# A nanobody against the ParE toxin, replacement by replacement

The starting design is a 121-residue nanobody (VHH) modelled against the ParE toxin of a type II toxin-antitoxin system, parDE, from Algoriphagus.

Target sequence: MNHQVLLKPEAEIDLREIFEWYDGKMLGLGDKFLEDFYSKINQVKNFPHSYQVHYKKFRFAFLTKFPVSIHFVIEERRVAVLGIFPTAGNPANWS

Starting design: QVQLVETGGGLVQPGGSLRLSCTASGYIFILYGMNWVRQAPGKGLEWLSGIKSDGSSTYYVDSVKGRFTISRDNAKNTLYLQMNSLQPDDTAVYFCARPEYIGDVGDLAYWGQGTQVTVSS

Folding the sequences together gives this model.
């Protein structure tokens, strides 16, 4: 059963900052990043329990083309995205 | 901060037309569907129209079908409502609103301050 995806306020900010950083490197690269993000969000939305719990209720999903991870918890009827972070060696980590 | 700002309201005679605009900021516009809702004087909120995040599908309440057209320009982070054949019953404050969840579903969580539309001879 599909869970709806809620971006918590911090995750909204994280996503915007990463988008702007990539688009600042090359016009249109932010759109490619969003494509990868949206594709992964759809996978998480459909199969959220297939991602292992790491700490307490936290689960991580990694984008396919960009070095970015989605950090989320599963709540009663939704996936709550708590943060979006570059995985390593990416200037977006500076924030 | 999610911000939605409506413009384009005003006074118009019956049969006239107006185009409302809603400028979005503080979030990634293309991830969310958008909606128009109105509130007539002394009445409750009435959902009018919705549009998918990519603009691929539009939805209307029966009372405005054929007269109102919702659209969006994702490059400009702007939502539009073209209103034709306006009648006194269309007098209301018009709000744009965004759902709480990514995509097109969930309660409308973020609202603009609204723009007044008055249809009167």
């Amino acid at each position: 059963m599909n869970h709806q995806v809620l971006l918590k306020p911090e995750a909204e900010i994280d996503l915007r900052e990463i988008f702007e950083w990539y688009d600042g490197k090359m016009l249109g690269l932010g759109d490619k990043f969003l494509e990868d993000f949206y594709s992964k969000i759809n996978q998480v939305k459909n199969f959220p329990h297939s991602y292992q719990v790491h700490y307490k209720k936290f689960r991580f999903a990694f984008l396919t083309k960009f070095p970015v991870s989605i950090h989320f918890v599963i709540e009663e009827r939704r996936v709550a995205v708590l943060g979006i972070f570059p995985t390593a060696g990416n200037p977006a980590n500076w924030s | 901060q999610v911000q939605l700002v409506e413009t384009g309201g005003g006074l118009v005679q019956p049969g006239g037309s107006l185009r409302l605009s809603c400028t979005a900021s503080g979030y990634i516009f293309i991830l969310y569907g958008m909606n128009w809702v109105r509130q007539a004087p002394g009445k409750g909120l009435e959902w009018l129209s919705g549009i998918k995040s990519d603009g691929s599908s539009t939805y209307y309440v029966d009372s405005v079908k054929g007269r109102f057209t919702i659209s969006r320009d994702n490059a400009k982070n702007t939502l539009y409502l073209q209103m034709n054949s306006l009648q006194p019953d269309d007098t209301a404050v018009y709000f744009c609103a965004r759902p709480e969840y990514i995509g097109d579903v969930g309660d409308l969580a973020y609202w603009g301050q609204g723009t007044q539309v008055t249809v009167s001879s």

Residues are numbered sequentially along each chain, not by an antibody scheme. In the binder's CDR1 loop, Ile28 rests against the target's helical residues Leu15, Arg16 and Leu34, while Tyr32 hydrogen-bonds to target Glu12. From CDR3, Arg98 forms a salt bridge with that same glutamate.

CDR3 also meets the target's strands. Binder Tyr101 lies against target Gln4, Val5, Leu6 and Arg78, and binder Ile102 touches target Val5 and Leu7, joining its backbone to that of Val5 by a hydrogen bond.

All structures and outcomes here come from computation, and none from experiment. Each round tests one or more replacements on the best design so far and is judged against that design.

## The helical face and the neighbouring strands

What is the expected affinity change for the I28F variant? A large increase. In CDR1, Phe28 keeps the isoleucine's contacts with target Leu15, Arg16 and Leu34 and also reaches Phe19, so the larger aromatic side chain probably fills this mostly hydrophobic patch better. Binder Ile102 also gains contact with target Tyr38. The improvement comes even though binder Tyr32 and Arg98 lose their bonds to target Glu12, and binder Tyr101 leaves target Arg78. I28F is carried forward.

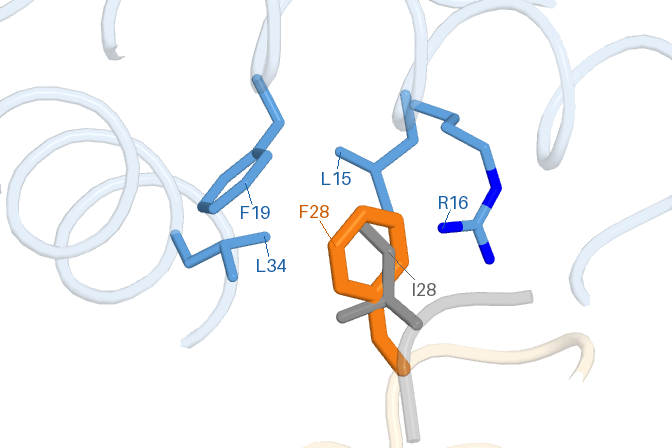
I28F beside target Leu15, Arg16, Phe19 and Leu34, with the old side chain in gray, the new one in orange and the target's residues in blue. Dashes in these pictures mark polar contacts in a single prediction; the description keeps to bonds found in a majority of the models.

Would dropping G103R/D107Q from the panel mean missing a better binder? No, predicted binding declines sharply. In CDR3, Gly103 only grazes target Tyr38 and Lys45, whereas Arg103 settles against Tyr38. Binder Asp107 hydrogen-bonds to target Gln4, but Gln107 finds no lasting partner. The CDR1 contacts also shift, and binder Ser53 loses its hydrogen bond to target Tyr38. Either replacement could be responsible, and neither is kept.

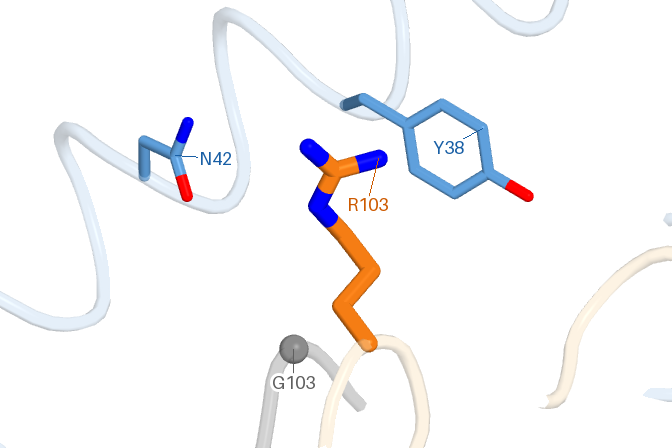
G103R with target Tyr38 and Asn42.

If the best design so far acquires Y101L, which way would binding move? Far downward, according to the prediction. The tyrosine in CDR3 lies along target Gln4, Val5 and Leu6, and with leucine there the binder cannot be placed reliably. A broad ring may cover this strand better than a branched side chain, though there are no dependable new contacts to compare. Tyr101 stays.

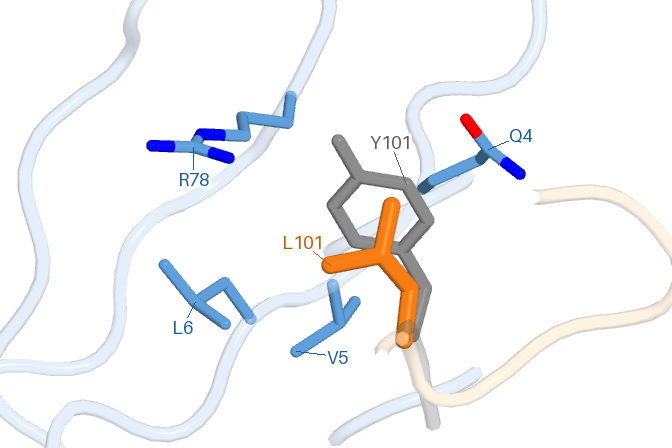
Y101L with target Gln4, Val5, Leu6 and Arg78.

## CDR1 and CDR2 along the helices

What's the verdict on F28I/K52S? Unfavourable, with weaker predicted binding. Returning to Ile28 gives up target Phe19. The starting contacts with target Glu12 and Arg78 come back, but binder Leu31 loses target Phe37, and binder Ser53 and Ile102 lose target Tyr38. Position 52 in CDR2 has no stable contact as lysine or serine, so the missing ring is the likelier cause, although this round does not separate the two. The pair is set aside.

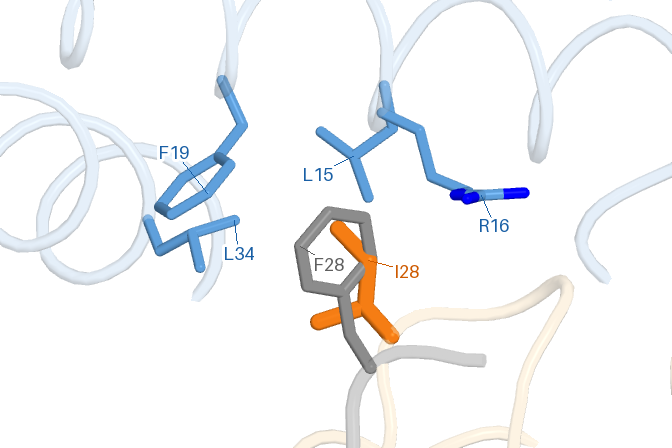
F28I with target Leu15, Arg16, Phe19 and Leu34.

In which direction does Y27I push binding? Downward, in the model. Tyr27 in CDR1 only brushes target Glu12 and Arg16, while Ile27 makes a backbone hydrogen bond to Arg16, and binder Phe28 gains contact with target Glu12. However, binder Leu31 trades target Phe37 and Tyr38 for Leu15, and binder Ser53 loses its bond to Tyr38. The loop seems to resettle at a net cost, so Tyr27 remains.

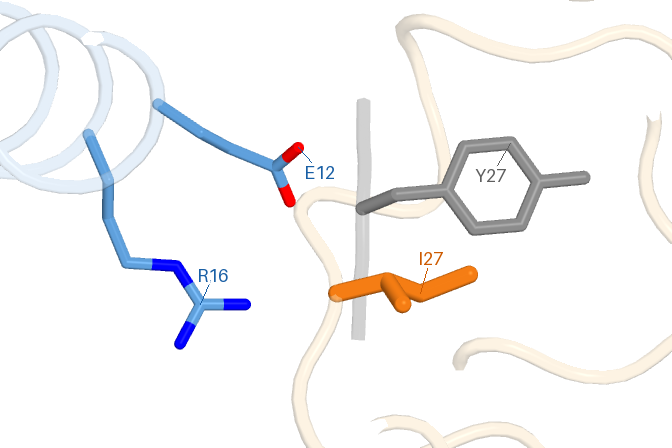
Y27I with target Glu12 and Arg16.

Is Y32D likely to hurt the interaction with the target? Yes, it is predicted to hurt it badly. Tyr32 in CDR1 makes only glancing contact with target Leu7, yet the aspartate variant has no trustworthy bound arrangement. So light a contact does not explain the loss. The ring may support the loop's shape, or a charge may be unwelcome beside the leucine. Tyr32 is retained.

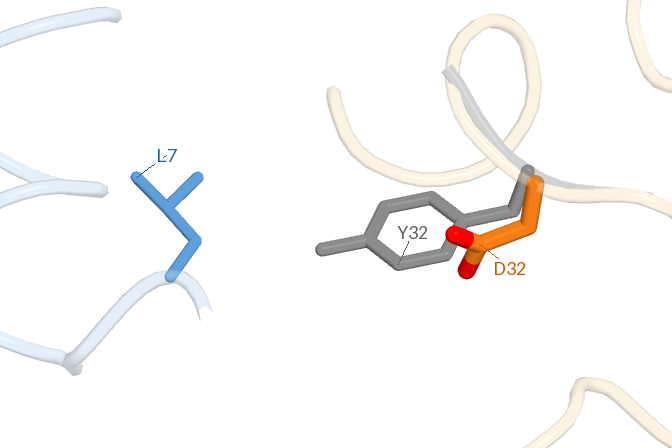
Y32D near target Leu7, with the variant laid onto the earlier design's pose.

What affinity change is expected for the F28Y variant? A decrease. Binder Phe28 touches target Leu15, Arg16, Phe19 and Leu34. Of these, Tyr28 keeps only Arg16, and it adds packing and a backbone hydrogen bond with target Glu12. Binder Leu31 shifts toward target Glu12 and Leu15, and binder Ser53 lets go of target Tyr38. The added hydroxyl plausibly suits the hydrophobic patch poorly, and Phe28 stays.

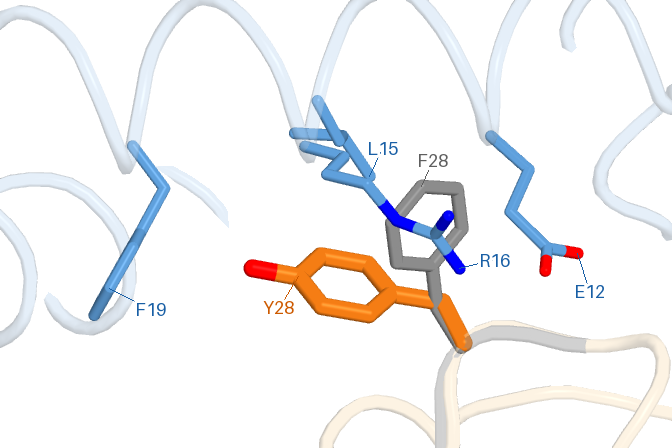
F28Y with target Glu12, Leu15, Arg16 and Phe19, the old binder laid onto the new pose.

Would leaving K52S/S53Q off the panel mean missing a better binder? Yes, it is predicted to bind better. In CDR2, Ser53 hydrogen-bonds to target Tyr38, whereas the longer Gln53 lies against that residue, perhaps covering more of its ring. Neither lysine nor serine at binder position 52 holds on to the target, but an indirect effect is possible, so the credit belongs to the pair. Both replacements join Phe28 in the best design so far.

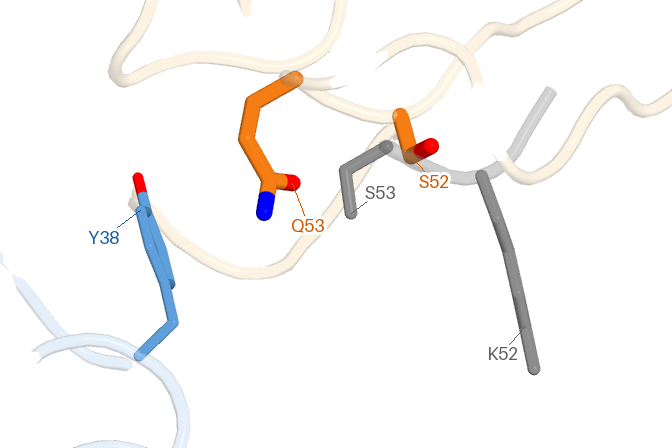
K52S/S53Q with target Tyr38.

## CDR3 between strand and helix, and the CDR1 patch

Suppose the best design so far acquires F28W/I102D: where would binding go? Steeply downward, by the computed ranking. Binder Phe28 now sits against target Leu15, Arg16 and Phe19, and binder Ile102 against target Val5, Leu7, Phe37 and Tyr38. The variant yields no reliable placement. Tryptophan may be too bulky, and aspartate would bring a charge into nonpolar surroundings, but their effects cannot be separated. Neither is carried forward.

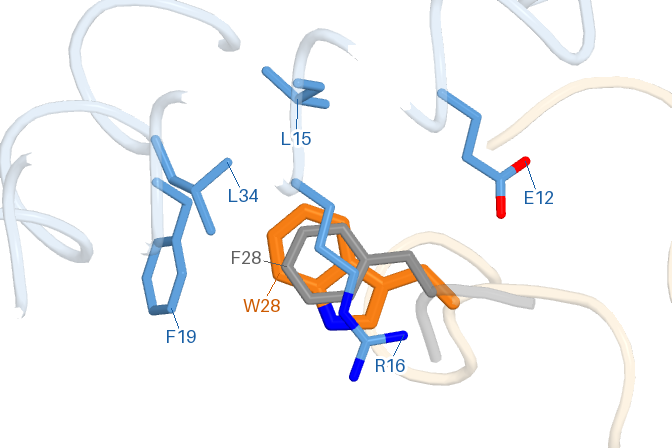
F28W with target Glu12, Leu15, Arg16, Phe19 and Leu34.

What's the verdict on G103D? Unfavourable: modelled binding weakens. Where the glycine in CDR3 hardly reaches the target, Asp103 packs against target Tyr38, hydrogen-bonds to it and forms a salt bridge with target Lys45. Next door, however, binder Ile102 loses target Phe37 and Tyr38. The new polar contacts may not repay that lost hydrophobic packing, or the loop may need glycine's flexibility. Gly103 stays.

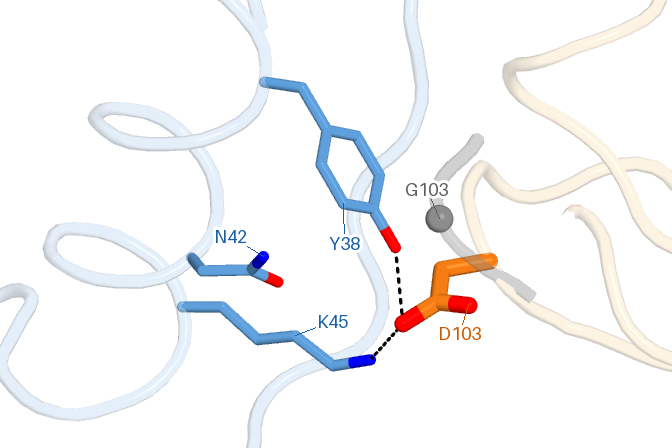
G103D with target Tyr38, Asn42 and Lys45.

Which way does Y101I/I102L push binding? Downward, as computed. Binder Leu102 keeps the isoleucine's packing partners and its backbone bond to target Val5. Binder Ile101 still touches target Gln4 and Val5 but no longer reaches Leu6, and binder Asp104 and Asp107 lose their hydrogen bonds to Gln4. Poorer coverage of the strand is a reasonable explanation, although the leucine's different shape could also matter. The pair is not kept.

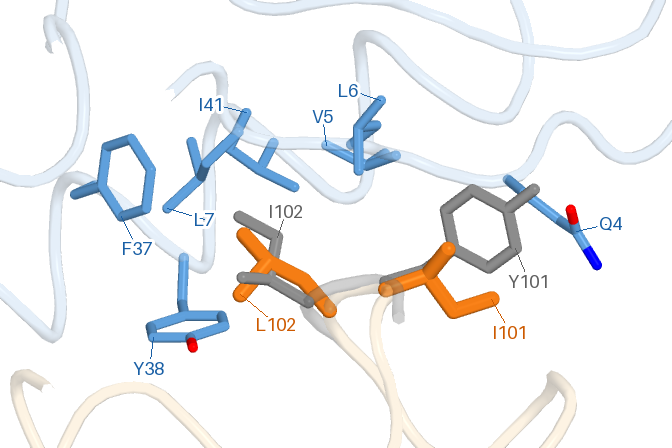
Y101I/I102L with target Gln4, Val5, Leu6, Leu7, Phe37, Tyr38 and Ile41.

Is F28V/Y101W likely to harm the interaction? Yes, the predicted harm is severe. Binder Phe28 covers target Leu15, Arg16 and Phe19, and binder Tyr101 covers target Gln4, Val5 and Leu6. With both replaced, no convincing complex emerges. Valine may be too short for the helical patch and tryptophan awkward on the strand, but the round cannot tell these apart. Both earlier residues remain.

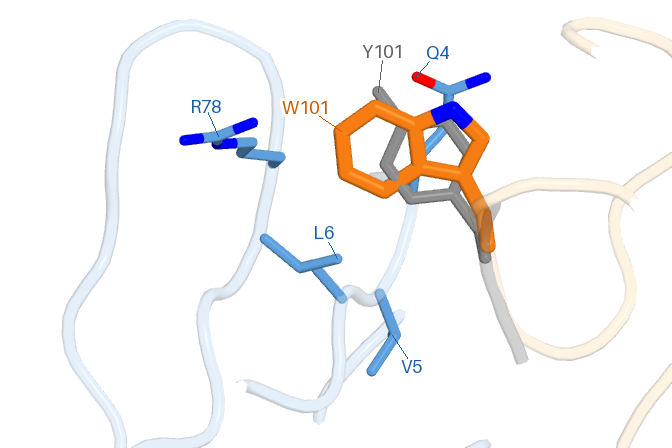
Y101W with target Gln4, Val5, Leu6 and Arg78.

How is affinity expected to change for the Y101F/I102P variant? It falls a long way. Before the change, these CDR3 residues lie along target Gln4 to Leu7, and afterwards the binder's position is uncertain. Proline lacks an amide hydrogen and restricts the backbone, so it could disrupt the bond between binder Ile102 and target Val5. Phenylalanine removes only a hydroxyl, but its own effect is unknown. Neither replacement goes forward.

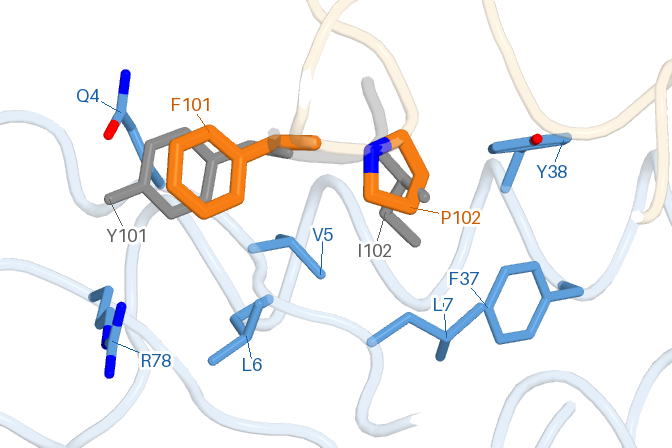
Y101F/I102P with target Gln4, Val5, Leu6, Leu7, Phe37, Tyr38 and Arg78.

With Ser52 and Gln53 now in the binder, would dropping Y101L from the panel mean missing a better design? No, predicted binding declines. This time the variant can be placed, and Leu101 touches target Gln4, Val5 and Leu6 as the tyrosine does. Binder Asp104 and Asp107 nevertheless lose their hydrogen bonds to Gln4, as they do with Y101I/I102L. This suggests that the tyrosine helps position the rest of CDR3, and it stays.

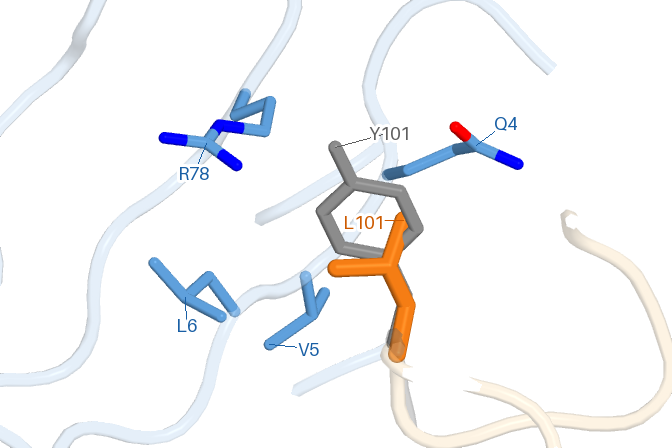
Y101L beside target Gln4, Val5, Leu6 and Arg78.

If the best design so far takes on I102V/D107N, which way would binding move? Downward, the model predicts. Binder Val102 keeps the backbone bond to target Val5 and still touches Val5, Leu7 and Tyr38, but it falls short of Phe37. Binder Asn107 merely skims target Gln4, where the aspartate makes a hydrogen bond. Either loss could contribute, and the pair is left behind.

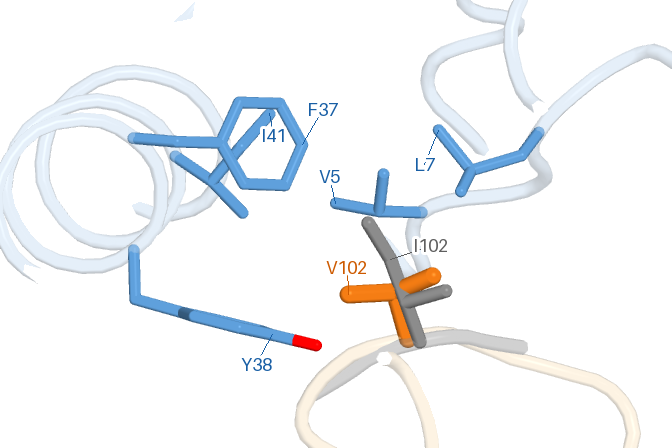
I102V with target Val5, Leu7, Phe37, Tyr38 and Ile41.

## Around the target's Tyr38

What's the verdict on L31I? Favourable: predicted binding improves. In CDR1, Leu31 leans on target Tyr38. Ile31 instead packs against target Leu15 and Leu34 and makes a backbone hydrogen bond to Tyr38, while binder Gly103 gains a backbone hydrogen bond to target Lys45. The two side chains are the same size, so the gain probably comes from shape, with isoleucine branching closer to the backbone. L31I is carried forward.

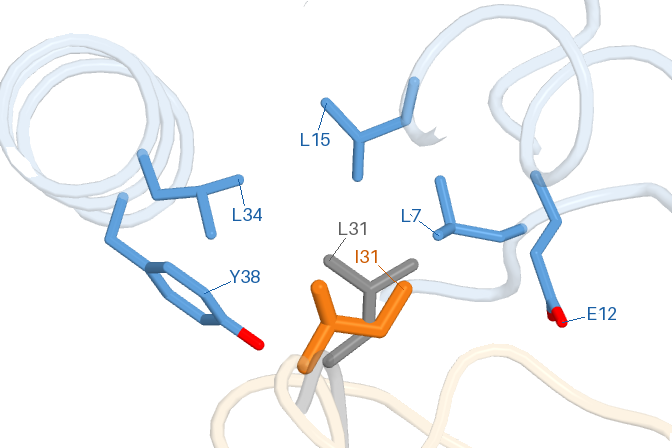
L31I with target Leu7, Glu12, Leu15, Leu34 and Tyr38.

In which direction does I102V alone push binding? Downward, in the prediction. Binder Ile102 now spans from target Val5 and Leu7 on the strand to Phe37, Tyr38 and Ile41 on the helix. Valine, one carbon smaller, keeps the strand contacts and the backbone bond but loses the helix. A new salt bridge from binder Asp104 to target Lys45 apparently does not compensate, and Ile102 stays.

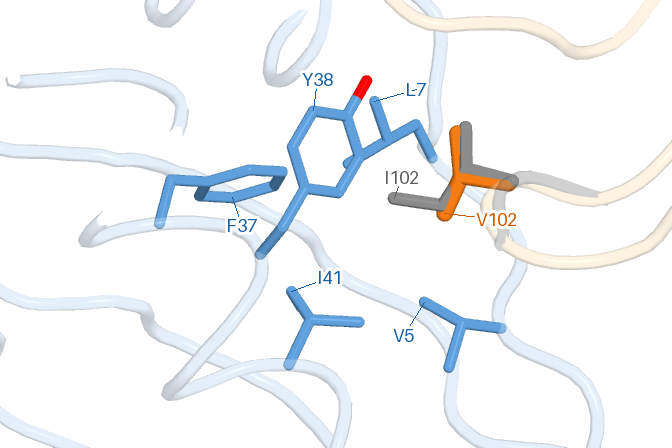
I102V beside target Val5, Leu7, Phe37, Tyr38 and Ile41.

## The whole interface

The best design overall carries I28F/L31I/K52S/S53Q. It is predicted to bind far better than the start, and its interface is modelled with moderate confidence.

Final design: QVQLVETGGGLVQPGGSLRLSCTASGYFFIIYGMNWVRQAPGKGLEWLSGISQDGSSTYYVDSVKGRFTISRDNAKNTLYLQMNSLQPDDTAVYFCARPEYIGDVGDLAYWGQGTQVTVSS

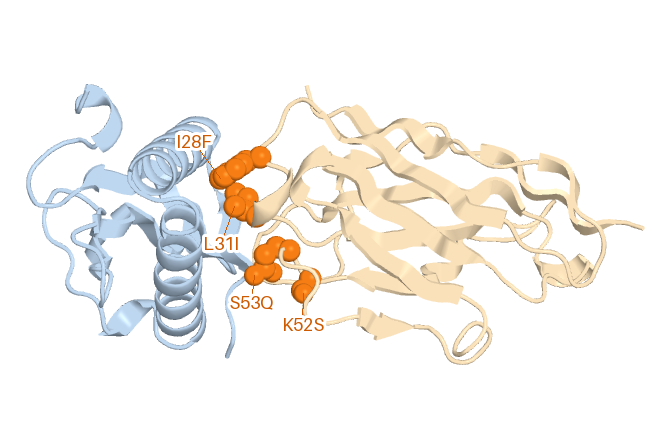
The final complex, with the target in pale blue, the binder in pale orange and the side chains that differ from the start as orange spheres.

On the target's helices, the predictions favour closely fitted hydrophobic side chains. Phenylalanine at binder position 28 covers target Glu12, Leu15, Arg16 and Phe19, and fares better than isoleucine or tyrosine. Isoleucine at position 31 meets target Leu15 and Leu34, next to binder Ile30 on target Phe19 and Leu34. In CDR2, Ser52 and Gln53 are favoured as a pair, with the glutamine against target Tyr38.

Along the strand, the predictions favour tyrosine at binder position 101 and isoleucine at 102, which bonds to the backbone of target Val5 while reaching across to the helix. They also favour keeping the binder's Gly103, Tyr27 and Tyr32, even though these have little contact with the target when tested. Binder Asp107 hydrogen-bonds to target Gln4, but it is never replaced alone, so its importance is less certain.

The computed results argue against adding a hydroxyl at binder position 28, putting aspartate at 32 or 103, removing the ring at 101 and shortening the side chain at 102. Aspartate and proline at 102 also look risky, though each is tested only in a pair. Here, a new hydrogen bond or salt bridge is not predicted to pay when it costs the hydrophobic packing of the binder's Phe28 or Ile102.